Mutating a nanobody against Csm2

The starting design is a nanobody modelled against a helical surface of Csm2, a type III-A CRISPR-associated protein from Marinitoga. All structures and binding effects here come from computation, and none has been measured in a laboratory.

Target sequence: MSIDNVVNRIKNLKTFEDYDTEQMIKDAEIIAETAHKNGAKTNQIRKIHTHITKIYSAVSSRNLEDNIIPQDIKDEILFIKPLIAYNTVRNSNLSDLKRVLDPSIDKIKSIKSFEKFKKFYDSIVAYFKFYEENNKVNYKGGKR

Starting nanobody: EVQLVESGGGLVQAGGSLRLSCVASGITLRNSLNAWYRQPPGNERDWVATIKDGEAAYADSVKGRFTVSRDNAKNTLYLQMNSLEPEDTATYYCWDFKSKIWGQGTLVTVSS

Predicted complex (target, then binder):
């Protein structure tokens, strides 16, 4: 239910830039908690994050003035989908993450929309680390 | 010299089948992530299928109709496309993640 709502919200965006930031942060927590409960591992989440961060660095190192994504950057964004798909085939615990990210990538139309998408994924990673670390700290405390 | 060459595109009626090939030279496809993408007329290129280590994954729009495979002896990536629909009309490209190269593309036109 909650992941379905996140997916539908993203599919209804015209561009990722239009994602309400407060709702995006709430959605990022839902995604991270779901991935953690499904047994996702930090290294799986970080492989995707490393690629996104490399793209962000490439965008930031350029003096882009017109909000238009250069073709080589568009190609790197296109590679996110097969990277997710491959990791999901090997480990179904990332299937809900894929369900969210695939339509998200479709909404990346500009530099601003990519930057918002980067913030979204950063938030997912941050919450995932919180749930992983909280689980270690609270292991004896008996979270379900 | 590194090159990917797609072939097998053409005109087909809805419900028909085509098999696309992508022959690699100068690189070895084995142990790399390989993918098919397609670009419909007037639209952006989008992911279709990927394969690595004998495991394949598909975009939702093509699941059950398309099959990606790789013949390592021939260094060739394949896309078997069945139950074709007019919305499958596109230029199809193969991609190798390690070398980061595209092929030139092969046009598939599906008529109703």
């Amino acid at each position: 239910m909650s992941i379905d709502n996140v997916v539908n919200r993203i599919k209804n965006l015209k561009t990722f830039e239009d994602y309400d930031t407060e709702q995006m942060i709430k959605d990022a927590e839902i995604i991270a908690e779901t991935a953690h409960k499904n047994g996702a591992k930090t290294n799986q989440i970080r492989k995707i994050h490393t690629h996104i961060t490399k793209i962000y660095s490439a965008v930031s190192s350029r003096n882009l003035e017109d909000n238009i994504i250069p073709q080589d950057i568009k190609d790197e964004i296109l590679f996110i989908k097969p990277l997710i798909a491959y990791n999901t085939v090997r480990n179904s615990n990332l299937s809900d993450l894929k369900r969210v990210l695939d339509p998200s990538i479709d909404k990346i139309k500009s530099i601003k929309s990519f930057e918002k998408f980067k913030k979204f994924y950063d938030s997912i990673v941050a919450y995932f680390k919180f749930y992983e670390e909280n689980n270690k700290v609270n292991y004896k405390g008996g979270k379900r | 010299e590194v090159q990917l060459v797609e072939s097998g595109g053409g005109l087909v009626q809805a419900g028909g089948s085509l098999r696309l090939s992508c022959v690699a030279s100068g690189i070895t496809l084995r142990n790399s992530l390989n993918a098919w993408y397609r670009q419909p007329p007037g639209n952006e290129r989008d992911w279709v299928a990927t394969i690595k280590d004998g495991e394949a994954a598909y975009a939702d729009s093509v699941k059950g109709r398309f099959t990606v495979s790789r013949d390592n002896a021939k260094n060739t990536l394949y896309l078997q496309m069945n139950s074709l629909e007019p919305e499958d009309t596109a230029t199809y490209y193969c991609w190798d993640f390690k070398s980061k190269i595209w092929g030139q593309g092969t046009l598939v036109t599906v008529s109703s």

Numbering is sequential along each chain, not by an antibody scheme. The nanobody's framework supplies much of the contact: Y37 and W102 lie against target L78, W47 covers target K81, P82 and A85, and D46 pairs with target K81. CDR1 and CDR2 meet the stretch from target P82 to R90, while CDR3 reaches target E76 and F79.

Each candidate carries one nanobody mutation and is compared with the incumbent, the best design so far.

1. What does A56V do? In CDR2, A56 only grazes target V89. Prediction: affinity is lower. The candidate has no reliable binding pose, perhaps because a branched side chain fits this part of the loop poorly.

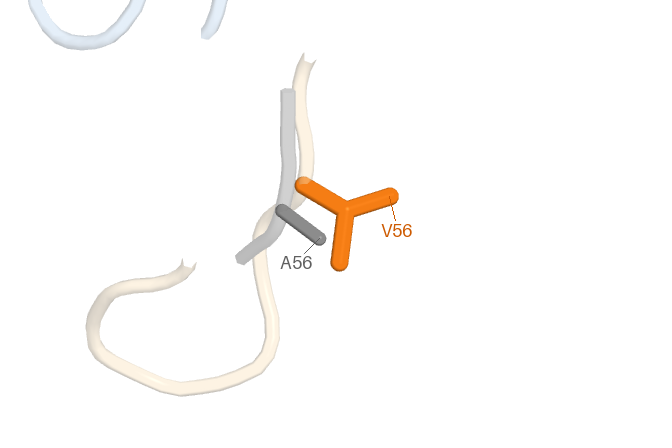
A56V, with no target residue near enough to draw; close-ups show the old side chain in gray, the new in orange and target residues in blue. The close-ups each come from a single predicted structure, whose polar contacts are dashed; the discussion ignores those that don't recur across predictions.

2. How does K52F fare? This CDR2 lysine rests against target Y86. Prediction: the mutation destabilizes the complex, and the placement of the nanobody becomes uncertain. Pairing two aromatic rings may look attractive, but lysine's flexible chain or its charge seems to suit the site better.

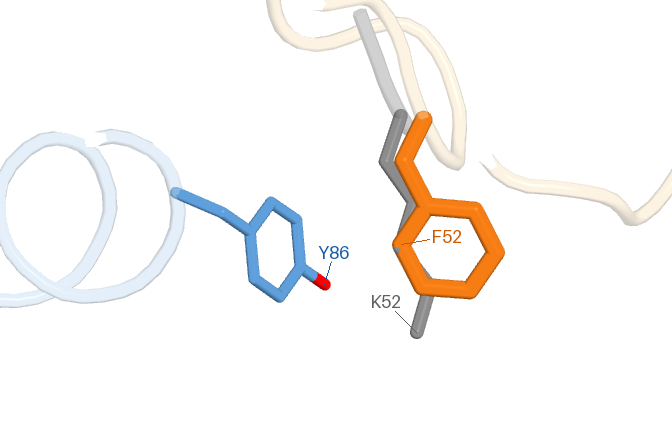
K52F beside target Y86.

3. What follows from G54D? G54, in CDR2, has no lasting contact with the target. Prediction: the change is harmless but brings no gain, so the incumbent stays. The aspartate makes no lasting contact either, which may explain the tolerance. Elsewhere, nanobody E44 gains a salt bridge to target K109.

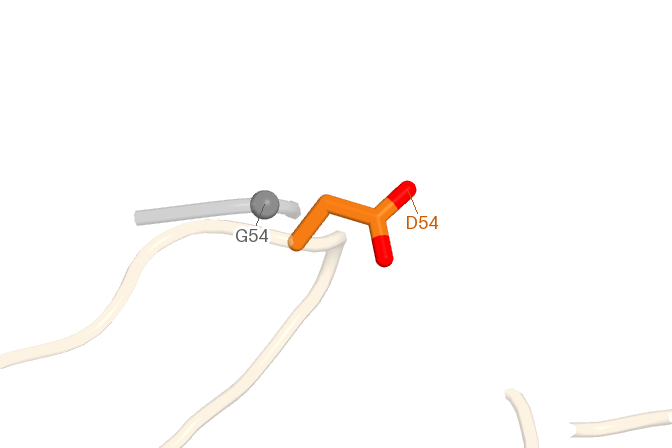
G54D, with no target residue within drawing range.

4. What is the effect of F97M? This CDR3 phenylalanine makes no consistent target contact. Prediction: affinity is about the same, and F97 is retained. Methionine finds no consistent partner either, so one sizeable nonpolar side chain apparently stands in for another.

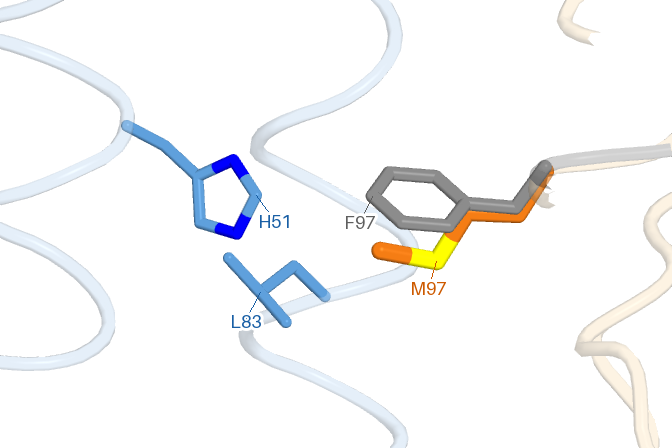
F97M with target H51 and L83.

5. How does the complex respond to D53W? In CDR2, D53 brushes target Y86. Prediction: the mutation is harmful, leaving no dependable pose. Tryptophan may be too bulky here, or the loop may need the aspartate to hold its shape.

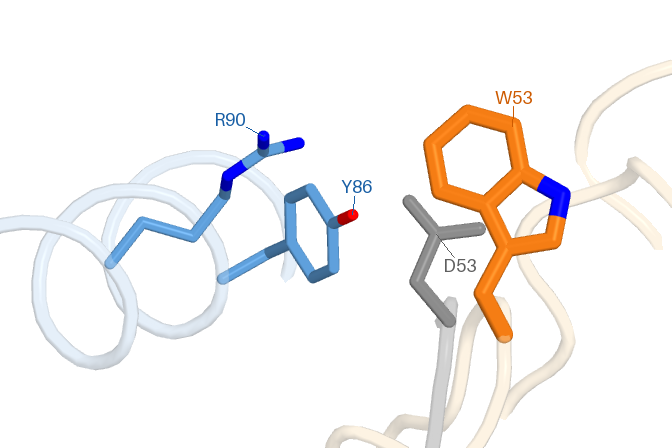
D53W with target Y86 and R90.

6. What happens with L33K? This CDR1 leucine lies against target Y86. Prediction: affinity is much lower, and no binding pose can be trusted. The neighboring target surface is largely nonpolar, so lysine probably pays a high price for taking its charge out of water.

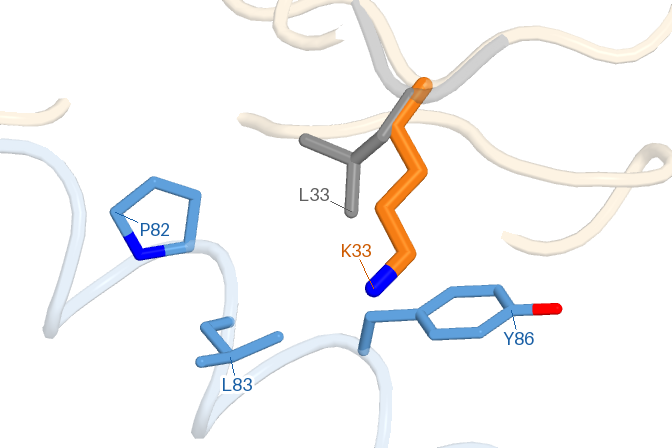
L33K overlaid on the incumbent's pose, with target P82, L83 and Y86.

7. What does K52V do? The CDR2 lysine leaning on target Y86 now gives way to a short, branched side chain. Prediction: the complex is destabilized and its arrangement is unclear. Neither valine nor phenylalanine replaces lysine, which suggests that nonpolar character is no substitute for its flexible reach or positive charge.

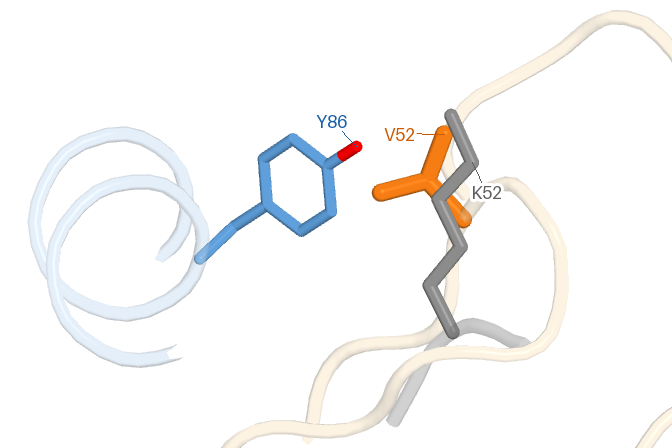
K52V beside target Y86.

8. How does F97Y compare? It adds a hydroxyl to the CDR3 ring that lacks a consistent target contact. Prediction: the mutation is helpful, and this candidate becomes the incumbent. Y97 shows no steady contact in this design either, so the contacts leave the gain unexplained.

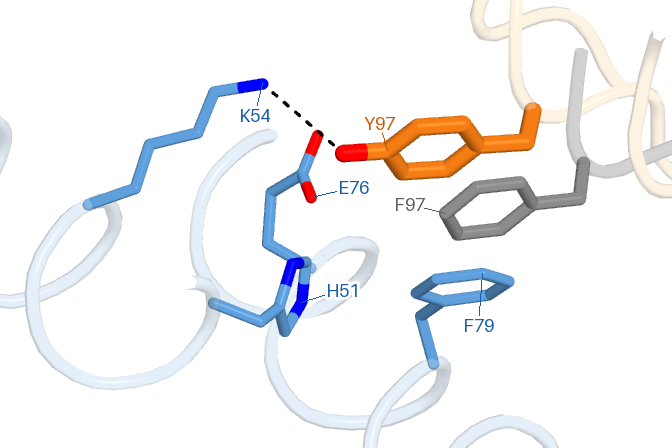
F97Y with target H51, K54, E76 and F79.

9. What comes of A57L? The methyl group of A57, in CDR2, sits against target A85. Prediction: the change is very harmful, and the candidate has no convincing pose. Two alanines in contact imply a close approach, with probably too little room for leucine.

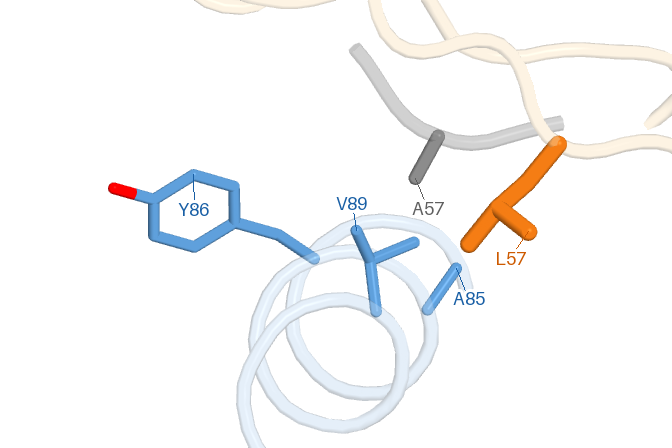
A57L with target A85, Y86 and V89.

10. What is the effect of Y97K? The incumbent's CDR3 tyrosine has no persistent partner on the target. Prediction: affinity falls sharply, and the pose becomes unreliable. A flexible, positively charged chain may be ill suited to a spot near target F79 and K54, even with target E76 nearby.

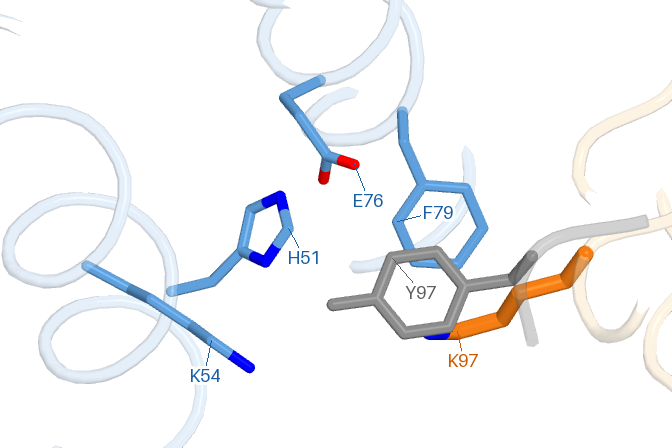
Y97K with target H51, K54, E76 and F79.

11. How does Y97V fare? The same tyrosine, without a steady contact, is exchanged for a small hydrophobic residue. Prediction: the mutation is harmful. V97 does touch target F79, so gaining a contact is not enough. Valine may fill the space or support CDR3 less well than a larger side chain.

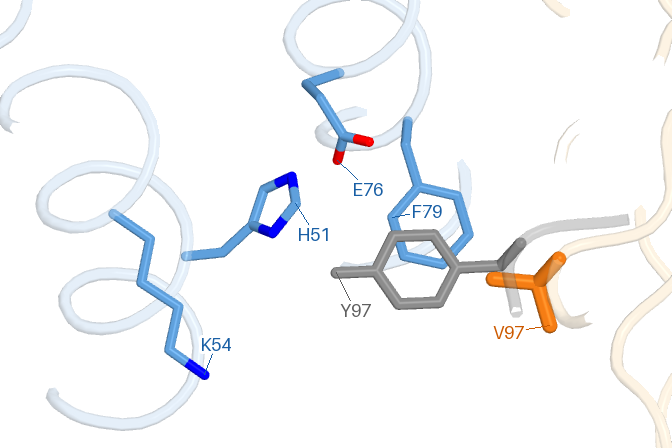
Y97V with target H51, K54, E76 and F79.

12. What happens with E55I? In the incumbent, this CDR2 glutamate forms a salt bridge with target R90. Prediction: the mutation stabilizes the complex and is carried forward alongside F97Y. I55 nestles against target Y86, V89 and R90, while nanobody W95 trades its contact with target F79 for one with D75. Covering this greasy patch, probably including arginine's carbon chain, seems worth more than a salt bridge that must compete with water.

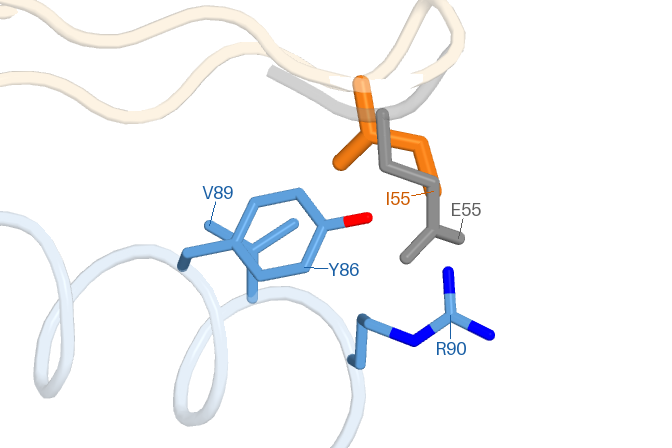
E55I with target Y86, V89 and R90.

13. What does L33F do? In the current incumbent, this CDR1 leucine contacts target F79. Prediction: affinity is higher, so L33F joins the incumbent. F33 touches both F79 and Y86 of the target, and nanobody Y97 gains contact with target H51. The broader ring probably spans the gap between the target's aromatic side chains, consistent with lysine's poor showing here.

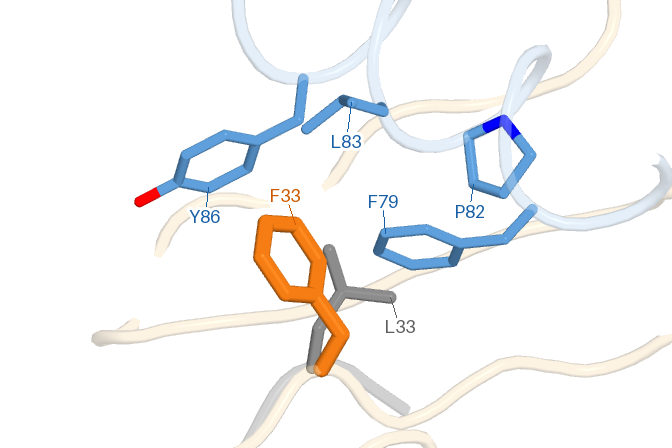
L33F with target F79, P82, L83 and Y86.

14. What follows from A57G? It removes the CDR2 methyl group that rests on target A85. Prediction: the mutation destabilizes the complex. G57 only skims target A85 and V89, and may also loosen the backbone. With leucine apparently too large and glycine too small, alanine looks well matched to the space.

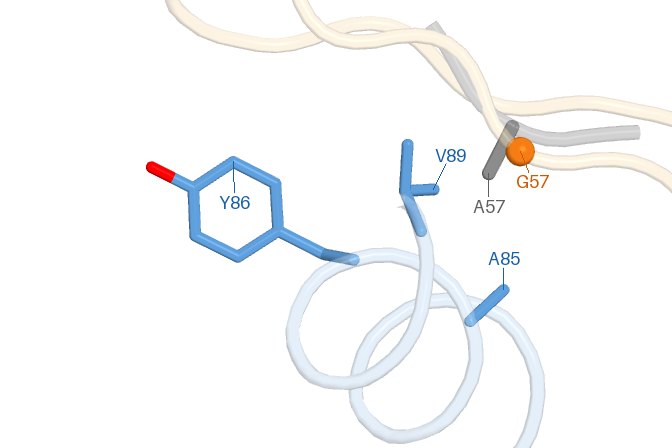
A57G with target A85, Y86 and V89.

15. How does A56S compare? This CDR2 alanine is still only in glancing contact with target V89. Prediction: affinity is essentially unchanged, and the incumbent keeps A56. Serine makes the same light touch. Taken with the valine result, this suggests that small size matters more here than polarity.

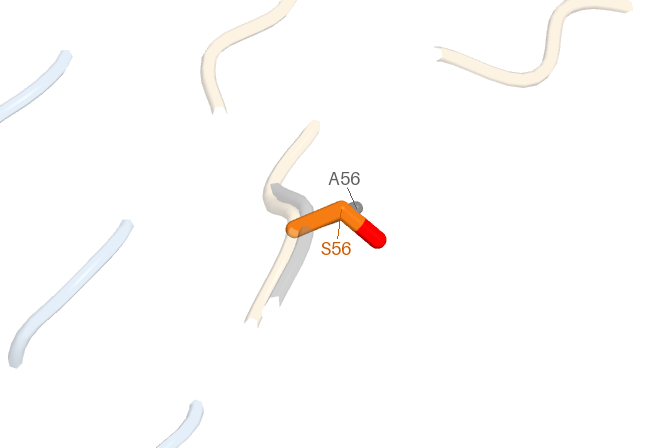
A56S, with no target residue close enough to show.

16. What is the effect of Y97H? In the incumbent, Y97 of CDR3 now lies against target H51 and F79 and hydrogen-bonds to target E76. Prediction: the change is harmless, with no clear benefit, so Y97 stays. H97 keeps only the F79 contact, while nanobody F33 gains packing against target L83 and nanobody K100 against target E76. These may compensate, and the hydrogen bond appears dispensable when a polar ring remains.

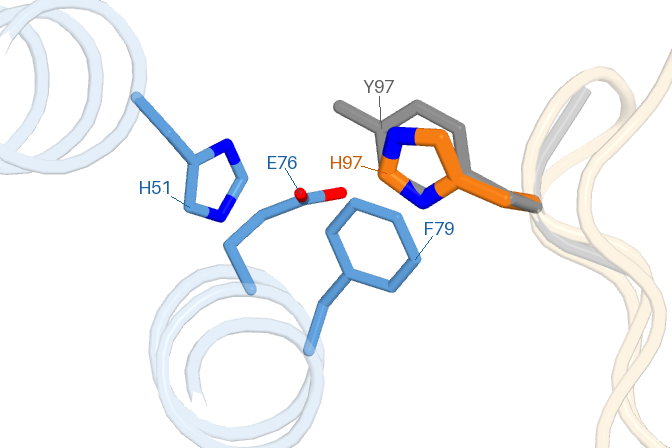
Y97H with target H51, E76 and F79.

The best design overall is candidate 13, which combines L33F, E55I and F97Y. Its predicted affinity is far higher than that of the starting design, and its interface is modelled with confidence.

Final nanobody: EVQLVESGGGLVQAGGSLRLSCVASGITLRNSFNAWYRQPPGNERDWVATIKDGIAAYADSVKGRFTVSRDNAKNTLYLQMNSLEPEDTATYYCWDYKSKIWGQGTLVTVSS

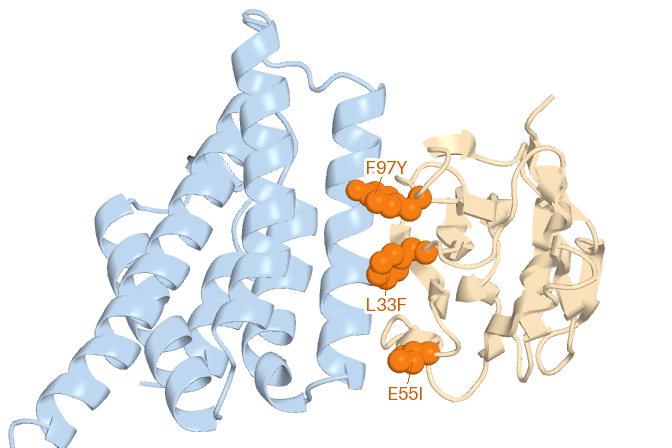
The whole final complex, with the target in pale blue, the nanobody in pale orange and side chains that differ from the start as orange spheres.

Against this target, the predictions favor well-fitted nonpolar contact along the helical face from F79 to R90. On the nanobody, that means an aromatic ring at 33 to meet target F79 and Y86, and a hydrophobic side chain at 55 to cover target Y86, V89 and R90. Position 97, near target H51, E76 and F79, does best with a polar ring, tyrosine or histidine. Lysine is preferred at 52 against target Y86, alanine at 57 against target A85, and a small residue at 56.

The rest of the modelled interface is never mutated, so its preferences are untested. Nanobody Y37, W47, T50, W95 and W102 pack along target D75 to A85, with hydrogen bonds from Y37 to the backbone of L78 and from W102 to D75. Nanobody D46, D60 and K100 form salt bridges with target K81, K98 and E76 respectively, although D46 also lies near the like charge of target D106.

The predictions argue most strongly against lysine at nanobody positions 33 and 97 and against leucine at 57. They also disfavor glycine at 57, valine at 52, 56 or 97, phenylalanine at 52 and tryptophan at 53. Added hydrophobicity appears to help only where the side chain's size and shape suit the site.